User: How does this nanobody sit on its target, a phospholipase from Paenibacillus?

Target: MIVMEEKFALPSRSFNYLLALPDAHNQDSVEEWPLILFLHGINRRGDDISLIRDYGLCTRLQQENELPFLLLAPQCPGHSSWTDELEPIMLLLHDILERYNVDRKRVYLTGFSMGGHAAWYYAAHKPGLFAAVSPISGWFNPDQAELLKDVPIWAFHGDSDDVVPFERTHEMIEALKEHNPQVRFTPISGEGHRIMHHAYDQEEWIEWLLSHKHED

Starting nanobody: QVQLVESGGGLVQAGGSLRLSCAASGRSISTYDAGWFRQAPGKEREFVAVVMWNGGDTDYAHSVKGRFTISRDNAKNTVYLQMNSLKPEDTAVYYCAVGGPFGDPSSYYYWGQGTQVTVSS

Backbone model:
Amino acid sequence: MIVMEEKFALPSRSFNYLLALPDAHNQDSVEEWPLILFLHGINRRGDDISLIRDYGLCTRLQQENELPFLLLAPQCPGHSSWTDELEPIMLLLHDILERYNVDRKRVYLTGFSMGGHAAWYYAAHKPGLFAAVSPISGWFNPDQAELLKDVPIWAFHGDSDDVVPFERTHEMIEALKEHNPQVRFTPISGEGHRIMHHAYDQEEWIEWLLSHKHED
Amino acid sequence: QVQLVESGGGLVQAGGSLRLSCAASGRSISTYDAGWFRQAPGKEREFVAVVMWNGGDTDYAHSVKGRFTISRDNAKNTVYLQMNSLKPEDTAVYYCAVGGPFGDPSSYYYWGQGTQVTVSS
């Protein structure tokens, strides 16, 4: 993996991001690659990119064989939220899609905690953008489940989570049953809030994401 | 659906007290964080106080700490804000909200219609 740590500049603000490319990625090739957008939890906000370097899905860049996708991991500014950052993050994502050889039908979204909420929120507010979404220890308004009717979802939540109650994901899963036939839920028995490794360390999770592609 | 209805607002002189109530209906809010937010004319909505679902821990905006007390009664499905030593700068519409953690307005998804608090000098 080729790992770059950059700032994304907007007219009135900037934020850090990490971009990882497969070594085989070549902008001059016809081969397009999938992309995963990873959104971190609240404690990793700020202007110090080292806070996300060895965190969540980014830990695979240090410990695994080459990954079959581009990894994009922005850093939320301090005292902001991913929901307030929706449009800036979309500008970053579209900049990456223009600059690198990404399969636009194979863009995926995942996040943990605050980023798990953002995974629900971004999928709901940008219909058709993501080919599949994996919220980890997140929450969302179950009364808005219809906004998520067309996207494959695999959600994870610890049943002993004392930060974000398990019920936050469970109520989303129940609400989605009437709207979305492509919903998968893995409760993590006996586990609390910090469960990203139960999703991100399993090859089935990667295979599941990559099996989803938008139709022409 | 959760519906939230605030009450207890009104006009009070500086140094006075008010108690706001937020009655929830539709379903239990016992597993949500519950908070109070306020918005003065021409300003952004700001955090005032939160009481957490787990263990009942609380947090307050610096400007109200020591003067305001948030509490909840899960048996009555109700959230309260006791407001003491009121100042003219506390004048705002006060909103009850329930939802996700961290005191961030964007993490809350059930909101009341608000109750006006006016503090005269």

Expert: All three binding loops take part, with residues numbered sequentially along each chain rather than by an antibody scheme. In CDR1, Arg27 forms salt bridges with the target's Asp143 and Glu171, while Thr31 and Tyr32 meet its Arg168. In CDR2, Trp53 rests on the target loop from Asp162 to Pro165. CDR3 gathers around the target's Trp139 and reaches its Ile42, Ser81 and Asp143.

The structures and the effect of every change are computed predictions, not measurements. Each variant is compared with the template, meaning the best design so far.

User: What does D104G+S107T do?

Expert: The predicted effect is neutral, so the template stays. Gly104 gives up the aspartate's hydrogen bond to target Ser81, but also removes a negative charge near target Asp84. Thr107 only grazes target Trp139, where serine packed, and the binder's Thr31 gains contact with target Pro165. The gains and losses may cancel.

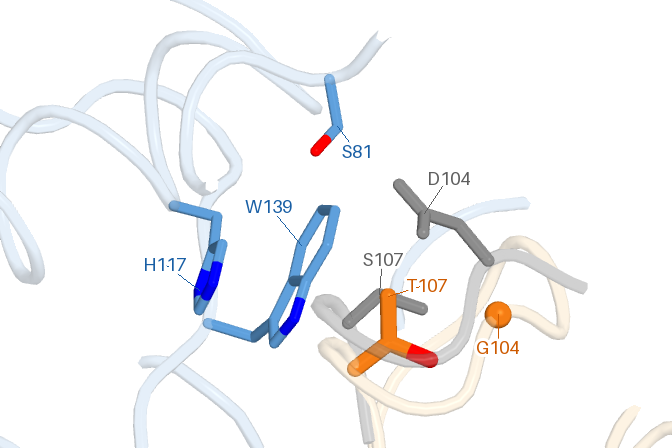
D104G+S107T, with old side chains in gray, new ones in orange, and target Ser81, His117 and Trp139 in blue. The close-ups each come from a single predicted structure, whose polar contacts are dashed; the discussion ignores those that don't recur across predictions.

User: And R27Y?

Expert: It ranks lower. Tyrosine cannot reproduce the arginine's salt bridges to target Asp143 and Glu171, which plausibly explains the drop. The variant has no reliable placement, so its new contacts are unknown.

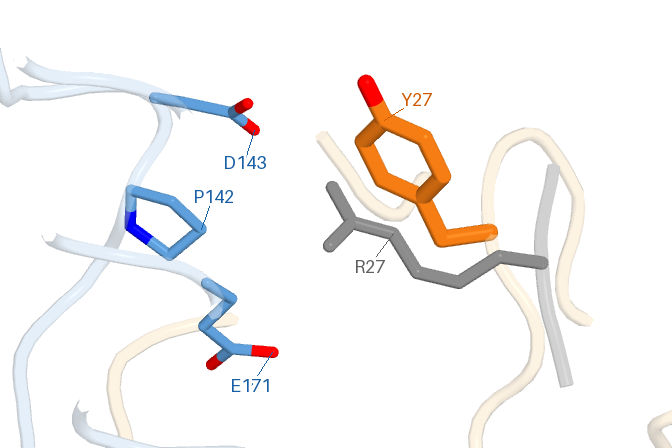
R27Y beside target Pro142, Asp143 and Glu171.

User: What about Y32W+P101D?

Expert: The predicted effect is strongly negative. In the template, Tyr32 lies against target Arg168 and hydrogen-bonds to Glu171, while Pro101 rests on target Trp139. Losing the hydroxyl or putting a charge against that ring could hurt, but the binding geometry is uncertain and neither change is isolated.

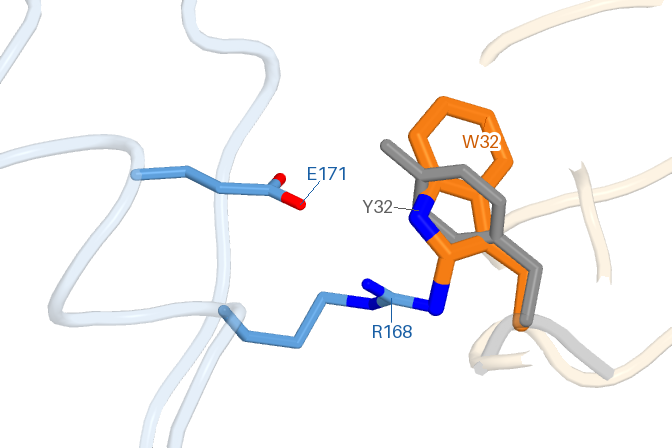
Y32W with target Arg168 and Glu171.

User: How does D57S+P101V fare?

Expert: It ranks higher and becomes the template. Binder position 57 has no lasting target contact either way, and Val101 meets target Trp139 as proline did. The binder's Thr31 gains contact with target Glu167, but hydrogen bonds to target Arg168 and Asp162 disappear, as does the packing of binder Phe102 against Trp139. These contacts do not explain the improvement.

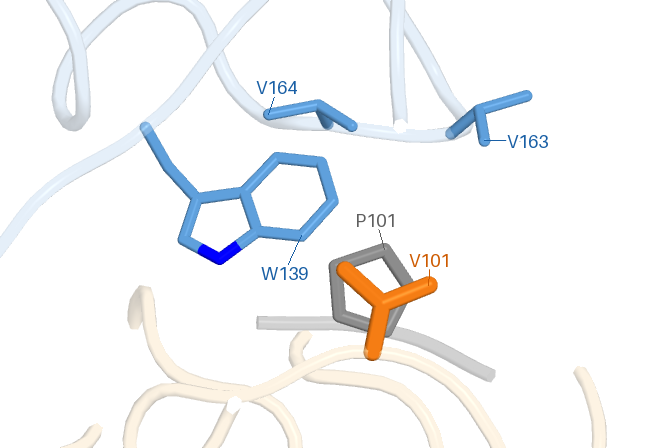
P101V near target Trp139, Val163 and Val164.

User: What happens with W53S?

Expert: This variant ranks far lower. The binder's Trp53 covers target Asp162 and Pro165 and hydrogen-bonds to the backbone of Val163. Serine is probably too small to do either job, and no dependable bound arrangement emerges.

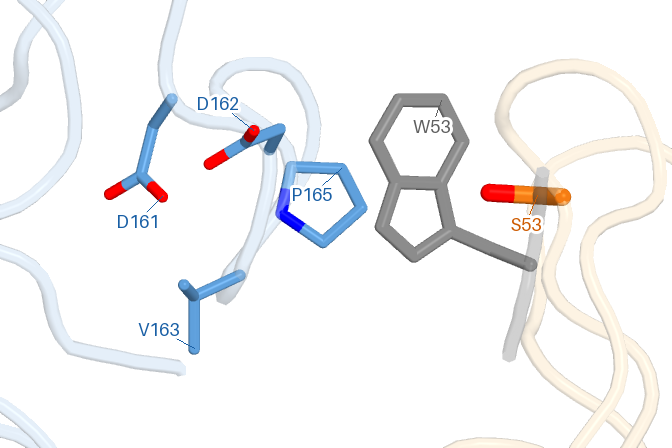
W53S by target Asp161, Asp162, Val163 and Pro165.

User: And G100S+Y110L?

Expert: The predicted effect is negative. The binder's Gly100 just brushes target Trp139 and Arg168, and its Tyr110 hydrogen-bonds to target Asn141 and Asp143. Leucine's side chain cannot make those bonds, and serine may crowd the loop. With the variant's position unresolved, either could be responsible.

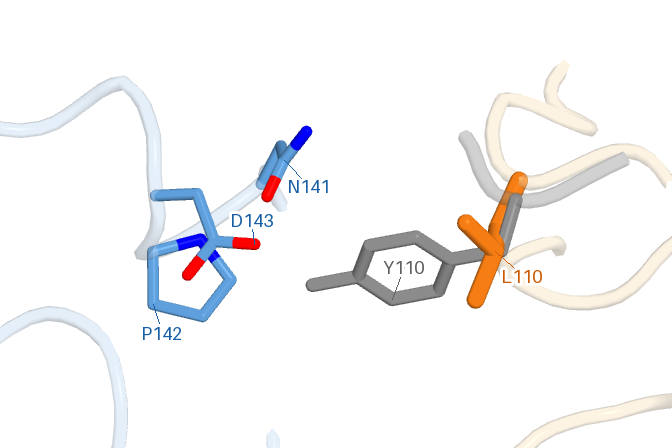
Y110L overlaid on the template's pose, with target Asn141, Pro142 and Asp143.

User: What does M52S+Y109F do?

Expert: It ranks much lower. The binder's Met52 only skims target Asp162 and Val163, while its Tyr109 lies along target Trp139, Phe140 and Asn141 and hydrogen-bonds to the Phe140 backbone. Phenylalanine lacks the hydroxyl, and methionine might support the binder's own loops. Both explanations are tentative without a trustworthy model of this complex.

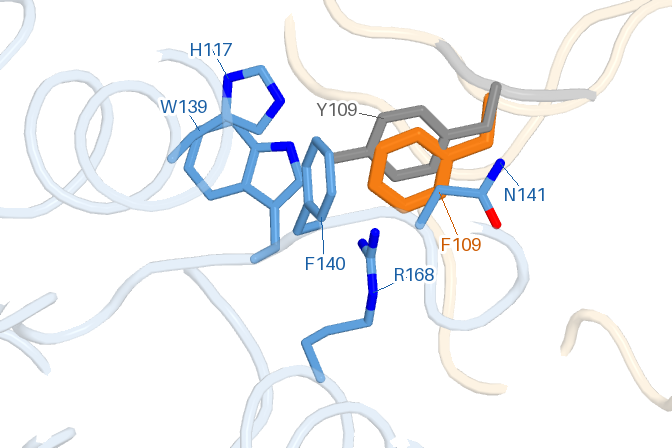
Y109F overlaid on the template's pose, near target Trp139, Phe140, Asn141 and Arg168.

User: How about T31Y+G99W?

Expert: The pair has a large negative predicted effect. In the template, Thr31 touches target Glu167, and the Gly99 backbone hydrogen-bonds to target Arg168. Two bulky rings may not fit here, though the variant cannot be placed firmly enough to tell.

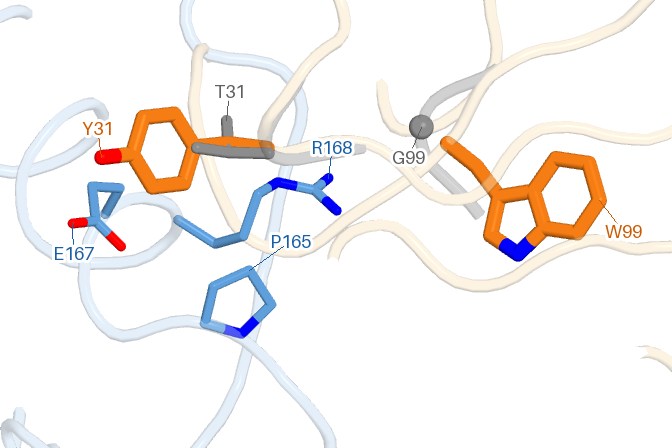
T31Y+G99W overlaid on the template's pose, with target Pro165, Glu167 and Arg168.

User: What about D104L+S107T?

Expert: It ranks far higher, and both changes enter the template. Where Asp104 sat near the like-charged target Asp84, Leu104 nestles against target Ile42, Ser81 and Met114. Thr107 keeps the contact with target Trp139 and adds His117. The binder's Phe102 returns to Trp139, and its Ser106 shifts a hydrogen bond from target Thr83 to Asp84.

S107T with glycine at 104 was neutral on an earlier template. That suggests covering the hydrophobic patch matters more than simply removing the charge.

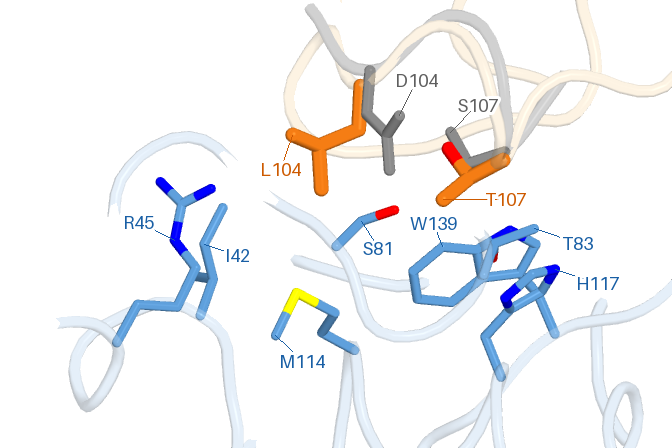
D104L+S107T among target Ile42, Ser81, Met114, His117 and Trp139.

User: And P105M?

Expert: The predicted effect is positive, so Met105 is carried forward. Neither proline nor methionine holds a steady contact with the target. The binder's Tyr109 gains a hydrogen bond to target Arg168, while its Phe102 leaves target Trp139 again. Releasing proline's backbone constraint may let CDR3 settle differently.

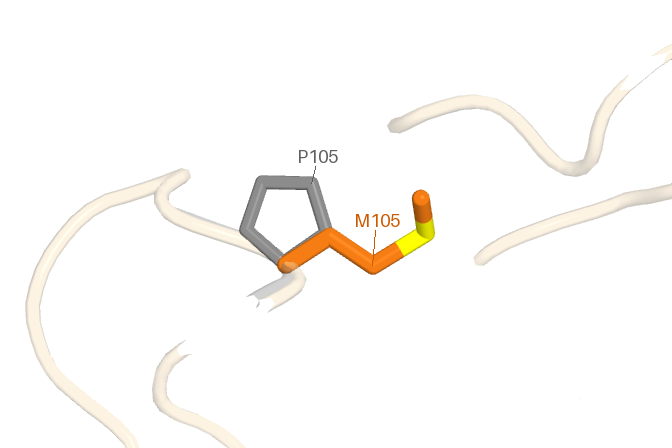
P105M, with no target residue near enough to draw.

User: How does Y109D fare?

Expert: It ranks lower. Asp109 forms a salt bridge with target Arg168 and still touches Asn141, but loses the tyrosine's packing against target Phe140 and Pro142 and its bond to the Phe140 backbone. The charge pair apparently cannot replace these, even with a new hydrogen bond from binder Tyr110 to target Asn141.

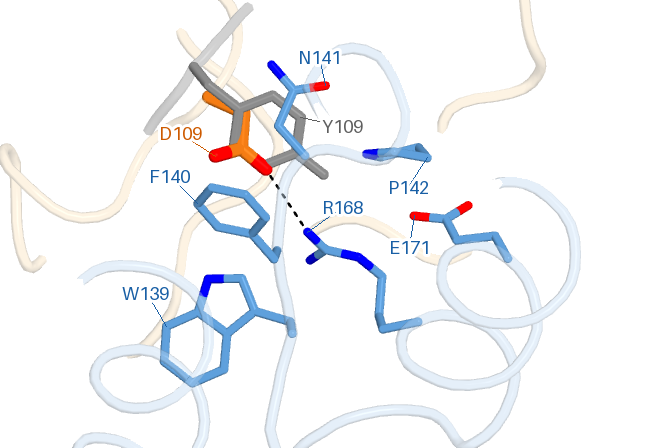
Y109D with target Phe140, Asn141, Pro142 and Arg168.

User: What happens with L104F+Y110A?

Expert: The predicted effect is sharply negative. Phe104 keeps target Ile42 but trades Met114 for Arg45, perhaps fitting the patch less well. Ala110 loses the tyrosine's packing and hydrogen bond with target Asp143, and neighbouring binder Tyr109 lets go of target Phe140 and Pro142. Either change could drive the drop.

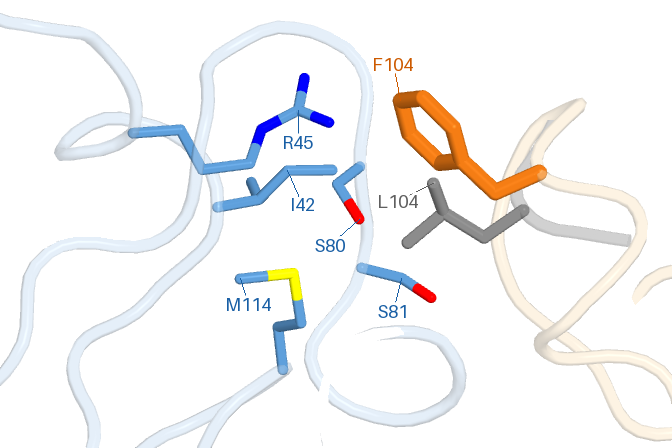
L104F near target Ile42, Arg45 and Met114.

User: And S106E+Y110S?

Expert: This pair ranks far lower. Glu106 still touches target Thr83, but loses serine's hydrogen bonds to target Ser81 and Asp84 and brings a like charge beside the latter. Ser110 loses hold of target Asp143. The binder's Gly99 backbone also loses its bonds to target Trp139 and Arg168, although binder Thr31 gains bonds to Arg168. Repulsion and the missing tyrosine may both contribute.

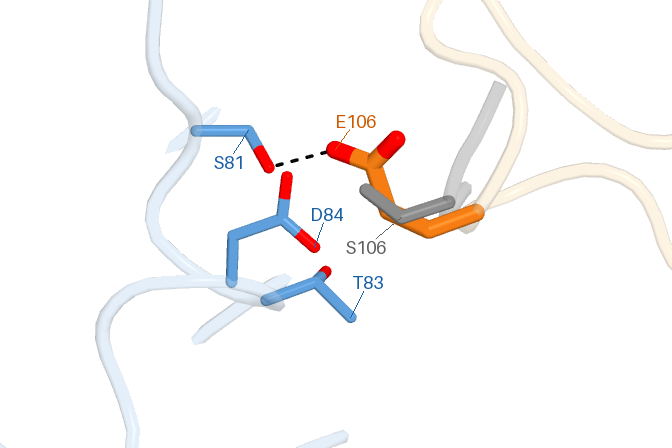
S106E beside target Ser81, Thr83 and Asp84.

User: What does T31I+L104G do?

Expert: Its predicted effect is negative. Ile31 keeps contact with target Glu167 and adds Arg168, while Gly104 gives up the leucine's contacts with target Ile42 and Met114. Lost hydrophobic packing is the likelier cause, though the changes are not separated.

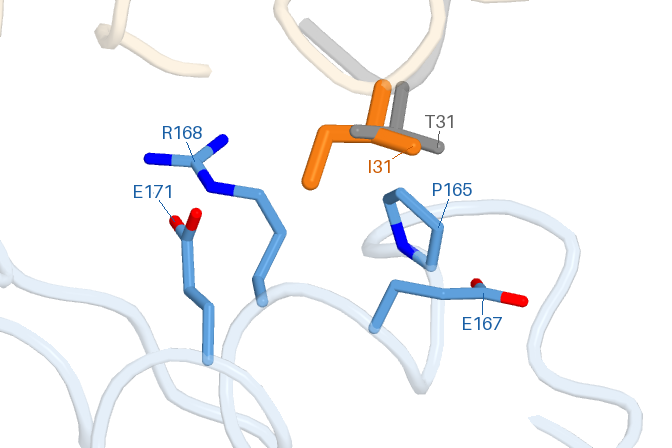
T31I with target Pro165, Glu167, Arg168 and Glu171.

User: How about G56D+V101F?

Expert: It ranks higher and becomes the template. Binder position 56 makes no stable target contact before or after. Val101 packed only against target Trp139, whereas Phe101 also reaches Ile42, Val163 and Val164. The binder's Gln1 regains contact with target Asp143 too. The ring plausibly fills a hydrophobic hollow, though a contribution from Asp56 cannot be excluded.

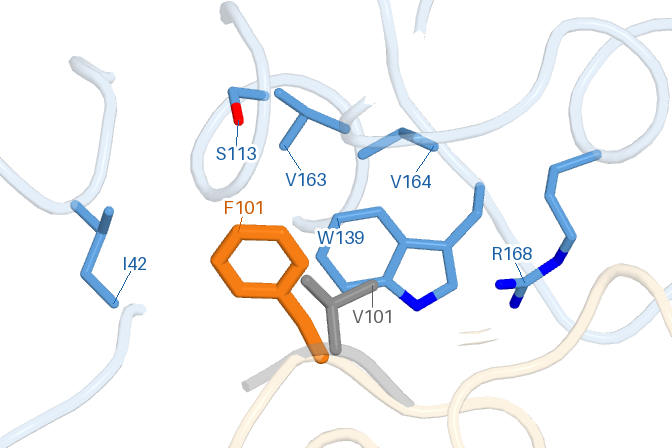
V101F among target Ile42, Trp139, Val163 and Val164.

User: Which design is best overall?

Expert: The current template, which carries G56D+D57S+P101F+D104L+P105M+S107T relative to the start. It ranks far higher than the starting design, and its interface is predicted with confidence.

Final nanobody: QVQLVESGGGLVQAGGSLRLSCAASGRSISTYDAGWFRQAPGKEREFVAVVMWNGDSTDYAHSVKGRFTISRDNAKNTVYLQMNSLKPEDTAVYYCAVGGFFGLMSTYYYWGQGTQVTVSS

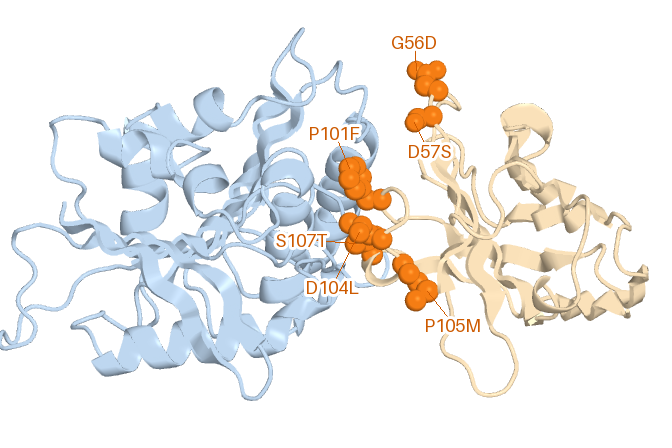
The final complex, with the target in pale blue, the binder in pale orange and side chains that differ from the start as orange spheres.

User: What does this target want from a binder?

Expert: The predictions favor hydrophobic side chains in CDR3: phenylalanine at 101 against target Trp139, Val163 and Val164, and leucine at 104 against target Ile42 and Met114. Thr107 accompanies them, and methionine is preferred to proline at 105, apparently indirectly.

Around that core, they favor aromatics that both pack and hydrogen-bond: Trp53 on the target's Asp162 loop, Tyr109 along its Phe140, Tyr110 at its Asp143 and Tyr32 at its Glu171. Small residues appear to suit binder positions 99 and 106. Much of this evidence comes from paired changes, but Trp53 and Tyr109 each have support from a single change. So does Arg27, although its salt bridges are absent from the final interface.

The predictions argue against shrinking those aromatics, adding bulky rings at binder positions 31 and 99 together, or placing acidic residues at binder positions 101, 104, 106 and 109.